The target is Immunity protein 35 from Thermomonosporaceae.

Target sequence: MPDRRSGRHTGRAWDAPRETDTRRAQVWALAQVLKAHGYGVEVAESEPLLVVAVSSGSPVQVRCDYRQDCGGEPWFFLTGGGPLAAADGDHLQDAVVAVKGALARRG

Starting nanobody binder: QLQLVESGGGLVQAGGSLRLSCTASGSSLLMGWFRQGPGKEREFVAYIFVSSGSTYYADSVKGRFTISRDNAKNTLYLQMNSLKSEDTAVYYCAALPGGLYDSEFVWGKGTRVTVSS

Computed backbone of the complex, before any changes:
Amino acid sequence: MPDRRSGRHTGRAWDAPRETDTRRAQVWALAQVLKAHGYGVEVAESEPLLVVAVSSGSPVQVRCDYRQDCGGEPWFFLTGGGPLAAADGDHLQDAVVAVKGALARRG
Amino acid sequence: QLQLVESGGGLVQAGGSLRLSCTASGSSLLMGWFRQGPGKEREFVAYIFVSSGSTYYADSVKGRFTISRDNAKNTLYLQMNSLKSEDTAVYYCAALPGGLYDSEFVWGKGTRVTVSS
């Protein structure tokens, strides 16, 4: 990314994490760790959402949102399900473990 | 809103080939093919991630089927080679639109493939 913050970009690689979308930044970080573990992962173009491929059926979708019962802090959730892990750098491995668990439960 | 229309099904002899098409009316994160054989549950065939183009296949079709997509036409393809009688099924196009709270596939109406010996 250009130096922290110099201007608006289009494209979508990583050139425009805006200050208003902490959730997308966290999804991107999780996506990179999941890819490093060998998963097929795609991040939505504009939403704080990623999809993990599952060869046995329905893919796993993970979103990032603010969690009111945790002080409004960002968390990862299964789309259509419950919370997985806190969305911060100190908890990315916990998030990976939770995603692995969700994948194992999917047929 | 998103609509999927399949075409290309038909009758083909074992060992033959067939190409299915699916035209989508809108955008999605992931598209794929499922199939339902007589008396069987619907099963996964192949996925393609729309942005990256990465593909994933069920073991039963690896090496024989190829999923691909023409982004300009918003059209998904399934090239089916070395067809077997076990491939006889209604083939469904499916897509994930990518909403934050909706994880449901959108489904086409299906196209029938019959593989005869």

All structures and binding changes here are computational predictions, not measurements.

## Trial 1

Q: What does the binder substitution Y47N do?

A: Computed binding goes down sharply, so the starting design remains the running best. Y47 rests against target P59 and hydrogen-bonds to the backbone of target G57. Asparagine is probably too short to do both, and the variant cannot be placed reliably.

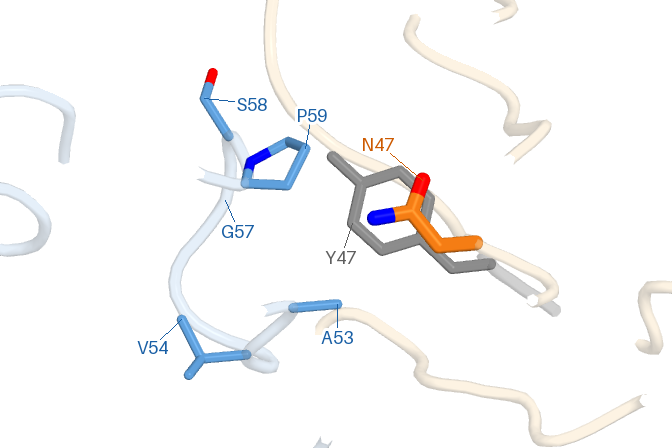
Y47N near target G57 and P59, with the old side chain gray, the new one orange and target residues blue. Throughout, dashed lines are the polar contacts of just the one model drawn; some don't hold up in repeat predictions, and the text doesn't count them.

## Trial 2

Q: How does the binder fare with Y101E/S103R?

A: Computed binding falls steeply. Y101 touches target R63 and hydrogen-bonds to target D65, while S103 meets target T79. The variant's position is uncertain. Glutamate may repel the acidic D65, but either substitution could be responsible.

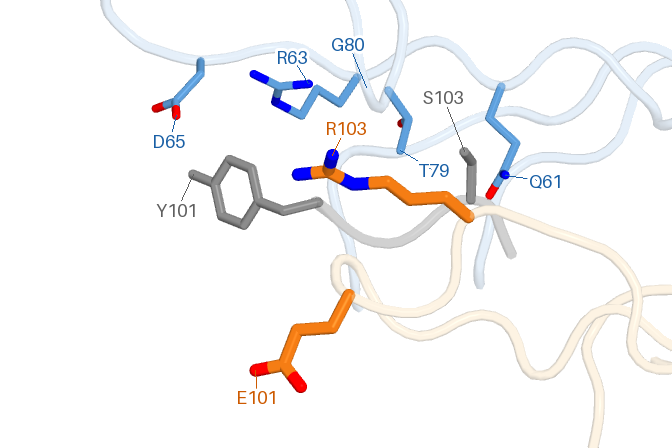
Y101E/S103R beside target R63, D65 and T79.

## Trial 3

Q: What follows from L96V in the binder?

A: A large drop in computed binding follows. L96 lies against target P59 and Q61, which the shorter valine may fail to reach, though there is no dependable structure to confirm this.

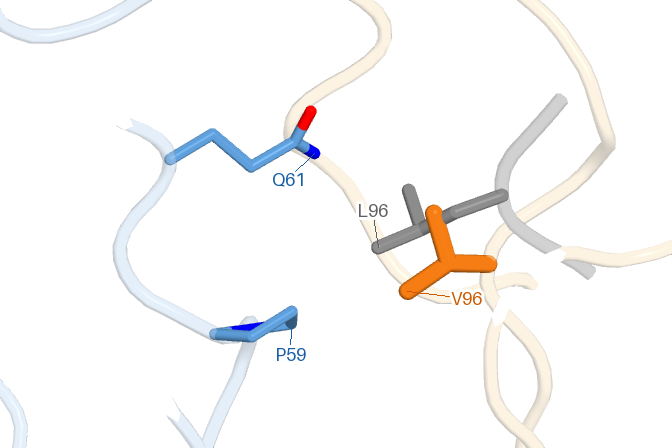
L96V with target P59 and Q61.

## Trial 4

Q: How does the binder respond to S103K?

A: Computed binding goes down. Position 103 trades its contact with target T79 for a backbone hydrogen bond to target Q61. Binder F34 and F105 gain contacts with target G57 and S58 respectively, but binder S51 loses its backbone hydrogen bond to target E42. The losses apparently outweigh the gains.

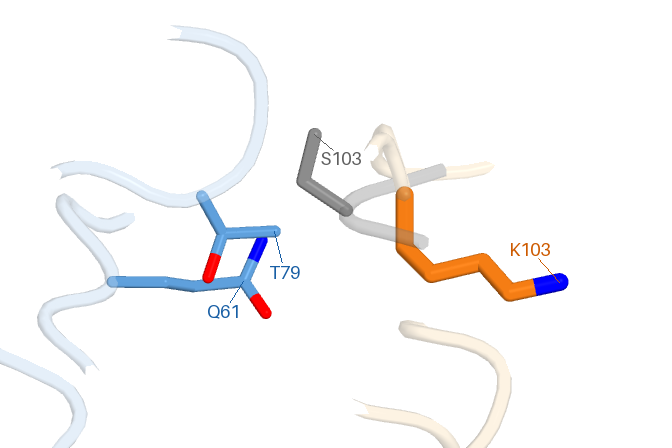
S103K near target Q61 and T79.

## Trial 5

Q: What happens when the binder carries L29N/D102S?

A: Computed binding drops heavily, and no clear binding arrangement emerges. L29 sits on a hydrophobic patch of target A44, L49 and V51, whereas D102 only grazes target Q61 and T79. A polar amide on that patch is the likelier cause, though the pair leaves this open.

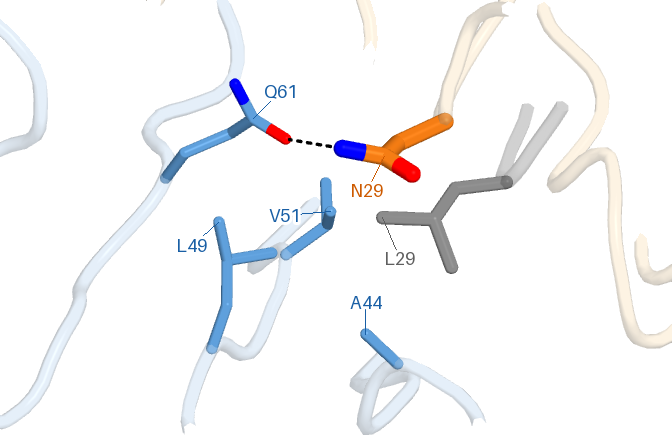
L29N beside target A44, L49 and V51.

## Trial 6

Q: What is the effect of binder F49I?

A: It sends computed binding far down. F49 spans the target strand residues G40, V41, E42, V51 and A53. Isoleucine is also hydrophobic, but branches next to the backbone and may fit this surface poorly. Its own contacts cannot be predicted with confidence.

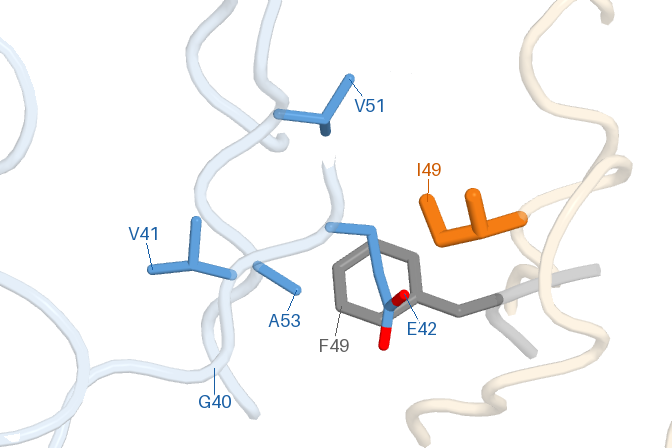
F49I with target G40, V41, E42, V51 and A53.

## Trial 7

Q: Where does L100A/D102N take the binder?

A: Computed binding declines, and the binder's placement becomes doubtful. L100 touches target E47 and P48, and alanine offers less surface for such contact. That may explain the loss, but D102N could contribute.

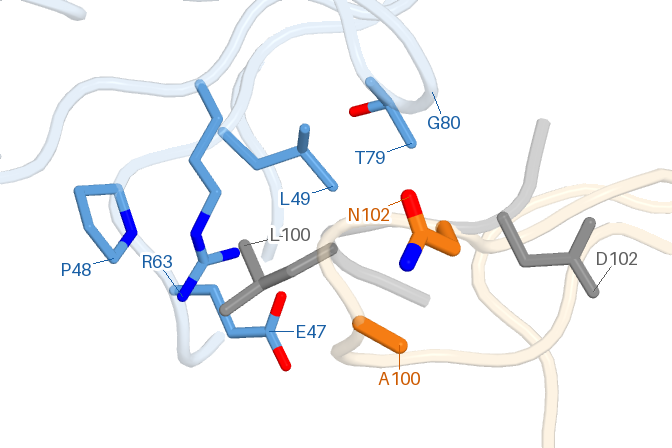
L100A/D102N near target E47, P48 and T79.

## Trial 8

Q: What does V50Y do to the binder?

A: Computed binding stays about level, and the substitution is not kept. Valine and tyrosine alike only brush target E42, suggesting that this side chain contributes little to the interface.

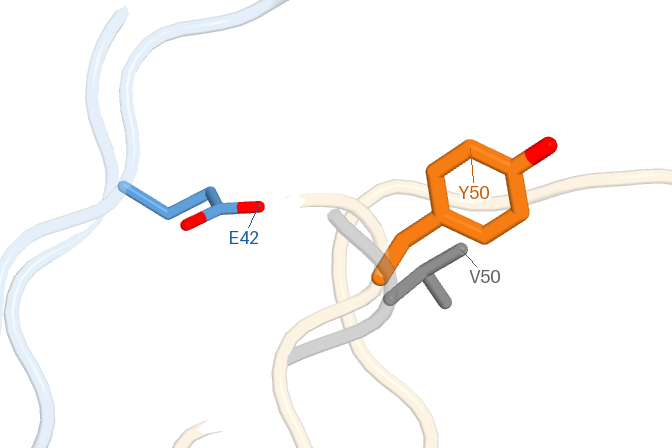
V50Y beside target E42.

## Trial 9

Q: How does binder L29Y turn out?

A: Computed binding goes down a long way, with no trustworthy model of the complex. Leucine's site on target A44, L49 and V51 may be too tight for a ring, or ill suited to a polar group, which both tyrosine and asparagine carry.

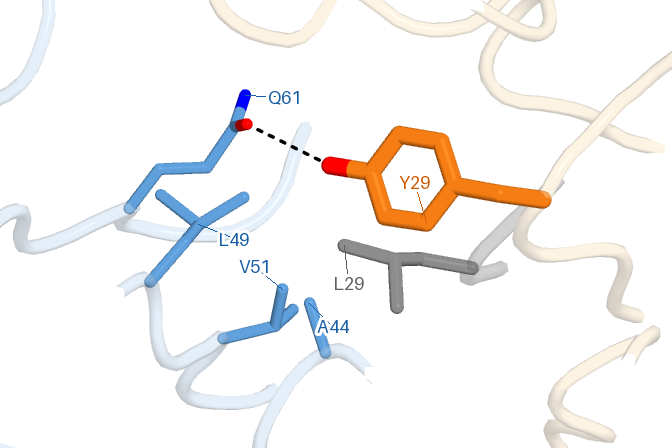
L29Y with target A44, L49 and V51.

## Trial 10

Q: What comes of F49L/L100P in the binder?

A: Computed binding goes up, making this the running best. Binder L49 retains target G40, V41, E42 and A53 but loses V51, and binder P100 retains target E47 but loses P48. Binder L29 now reaches target E42, binder L30 meets target P59, and binder Y47 hydrogen-bonds to the backbone of target V54. Binder S52 gives up a hydrogen bond to target E42.

Leucine branches farther out than isoleucine and may fit the strands more easily, while proline may steady its loop. Neither can be credited alone.

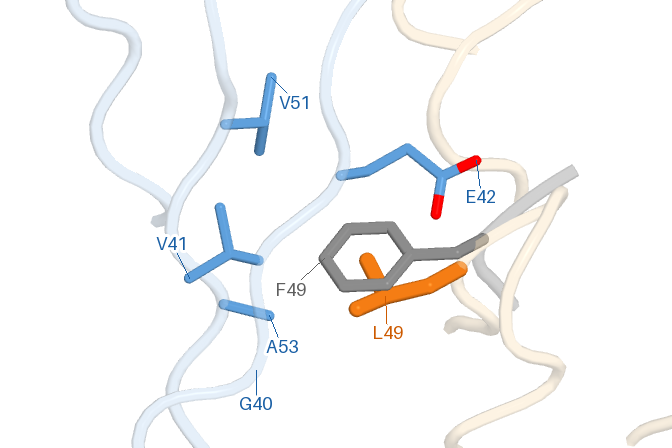
F49L near target G40, V41, E42 and A53.

## Trial 11

Q: How does the running best respond to S52Y/Y56M?

A: Its computed binding plunges. Binder S52 has only marginal contact with target E42, while binder Y56 covers target A53, V54 and S55. Added bulk at 52 or the lost ring at 56 could be responsible, but the variant's contacts are too uncertain to tell.

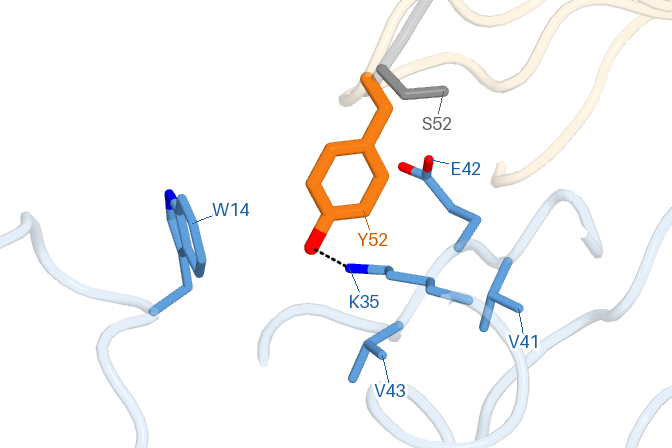
S52Y beside target V41, E42 and V43.

## Trial 12

Q: What happens with binder L30F?

A: There is a steep fall in computed binding, and the complex is poorly defined. L30 leans on target P59, where a larger, rigid ring may crowd its neighbours.

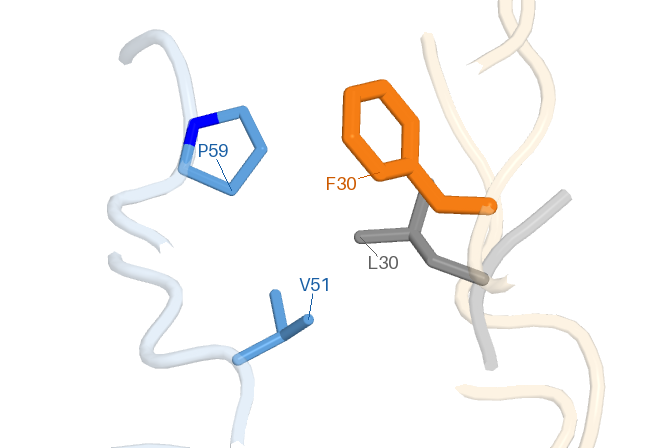
L30F with target V51 and P59.

## Trial 13

Q: What effect does G99N have on the binder?

A: Computed binding rises, and G99N joins F49L/L100P in the running best. Position 99 keeps its backbone hydrogen bond to target Q61, and the gains lie elsewhere. Binder L29 regains target L49, while binder P100 adds contact with target R63 and a backbone hydrogen bond to target T79. Asparagine, less flexible than glycine, may favor a loop shape that sits closer.

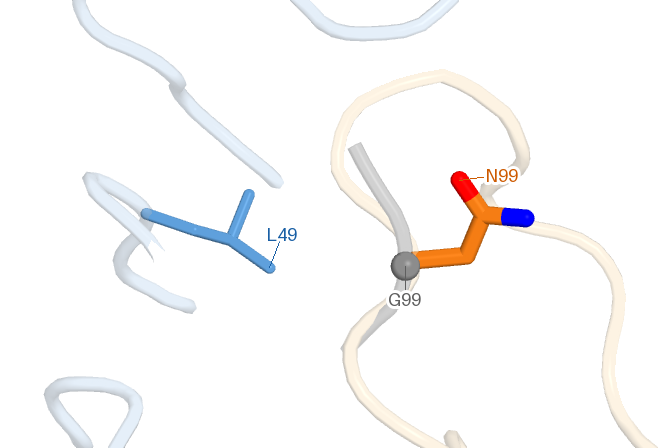
G99N near target L49.

## Trial 14

Q: How does the binder do with S51H/L96V?

A: Computed binding goes down sharply, leaving the binding geometry unresolved. S51 hydrogen-bonds to target E42 through both backbone and side chain, and L96 touches target V51 and P59. L96V alone causes a large drop in trial 3, so histidine's share is unknown.

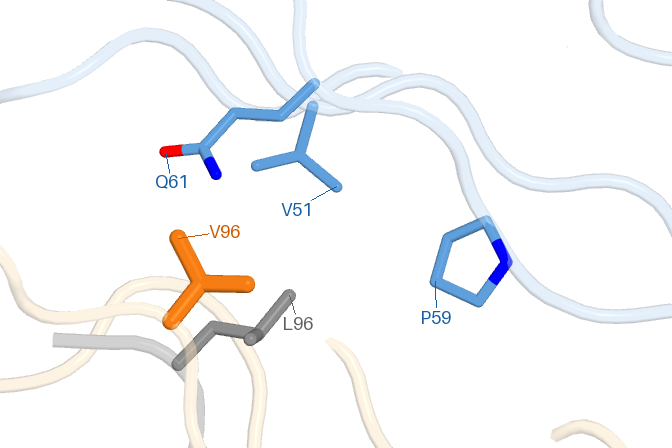
L96V beside target V51, P59 and Q61.

## Trial 15

Q: What results from binder L29N/L30V?

A: Computed binding sinks far below the running best, with no reliable placement. L29 contacts target E42, A44, L49 and V51, and L30 contacts target P59. Both trials containing L29N fare badly, hinting that the patch prefers a nonpolar partner, though neither isolates it.

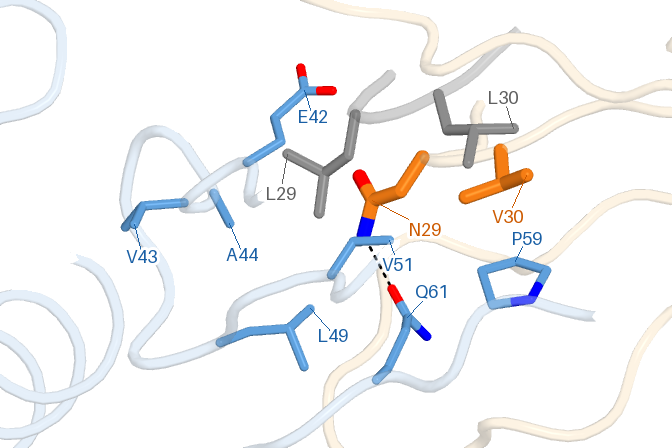
L29N/L30V with target A44, L49, V51 and P59.

## Trial 16

Q: Where does L30F/V50A leave the binder?

A: Computed binding is down by a wide margin. F30 still touches target P59, and A50 gains a backbone hydrogen bond to target E42. Binder P100 picks up target L49, while binder L49 loses target E42. These contacts do not explain so large a drop, although it echoes L30F alone.

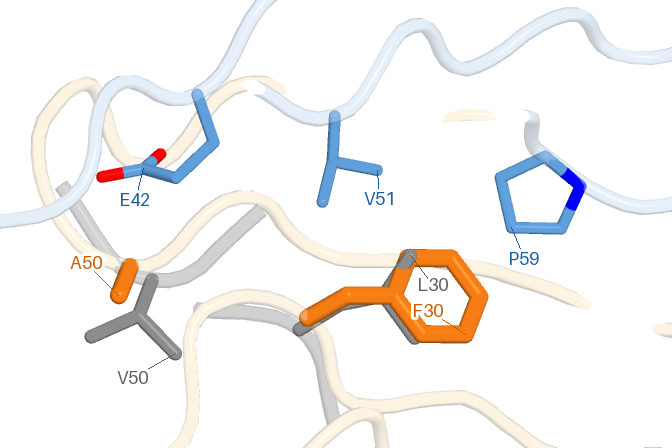
L30F/V50A near target E42, V51 and P59.

## Trial 17

Q: What does S103P/F105Y do to the binder?

A: Computed binding goes up, and both substitutions are kept. S103 touches target Q61 and T79, whereas P103 makes a backbone hydrogen bond to Q61 and nestles against target T79 and G80. Y105, like F105, lies on target P59.

Lysine at 103 also bonds to Q61 yet lowers computed binding, so that bond alone seems insufficient. Proline may help by preserving the T79 contact and stiffening the loop, but its effect cannot be separated from F105Y.

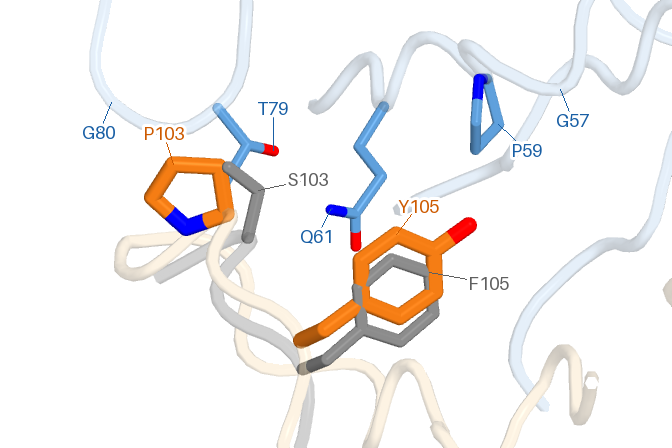
S103P/F105Y beside target P59, Q61, T79 and G80.

## The overall best

The best design carries F49L/G99N/L100P/S103P/F105Y. Its computed binding is far above that of the start, and its interface is predicted with confidence.

Final binder sequence: QLQLVESGGGLVQAGGSLRLSCTASGSSLLMGWFRQGPGKEREFVAYILVSSGSTYYADSVKGRFTISRDNAKNTLYLQMNSLKSEDTAVYYCAALPGNPYDPEYVWGKGTRVTVSS

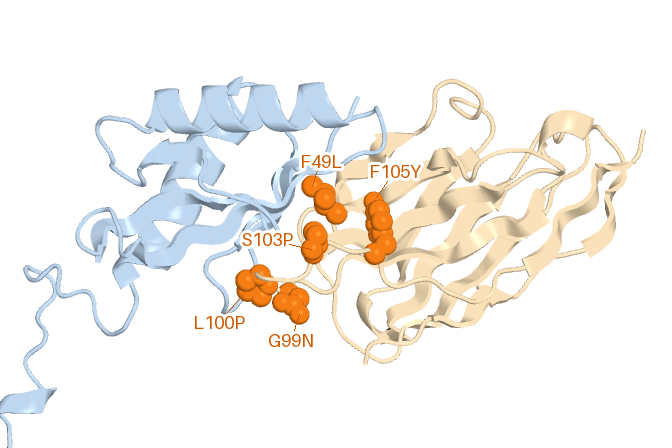
The final complex, with the target pale blue, the binder pale orange and side chains that differ from the start as orange spheres.

## What this target wants

The predictions favor medium-sized hydrophobic side chains over the target's strands and adjoining loops. Leucine suits binder position 29 against target A44, L49 and V51, position 49 against target G40 to E42 and A53, position 30 against target P59, and position 96 against target Q61. Aromatic rings at binder 47, 56 and 105 cover the target stretch from A53 to P59.

Hydrogen bonds surround this core in the model: binder S51 and S52 to target E42, binder Y47 to the backbone of target V54, and binder Y101 to target D65. The favored binder loop has asparagine at 99 and prolines at 100 and 103, whose backbones bond to target T79 and Q61 respectively, though each proline is tested only in a pair.

On the binder, the predictions argue against asparagine at 47, the larger rings tried at 29 and 30, isoleucine at 49, valine at 96 and lysine at 103. With less certainty, since the evidence comes from pairs, they also favor leaving S51, S52, Y56 and Y101 in place.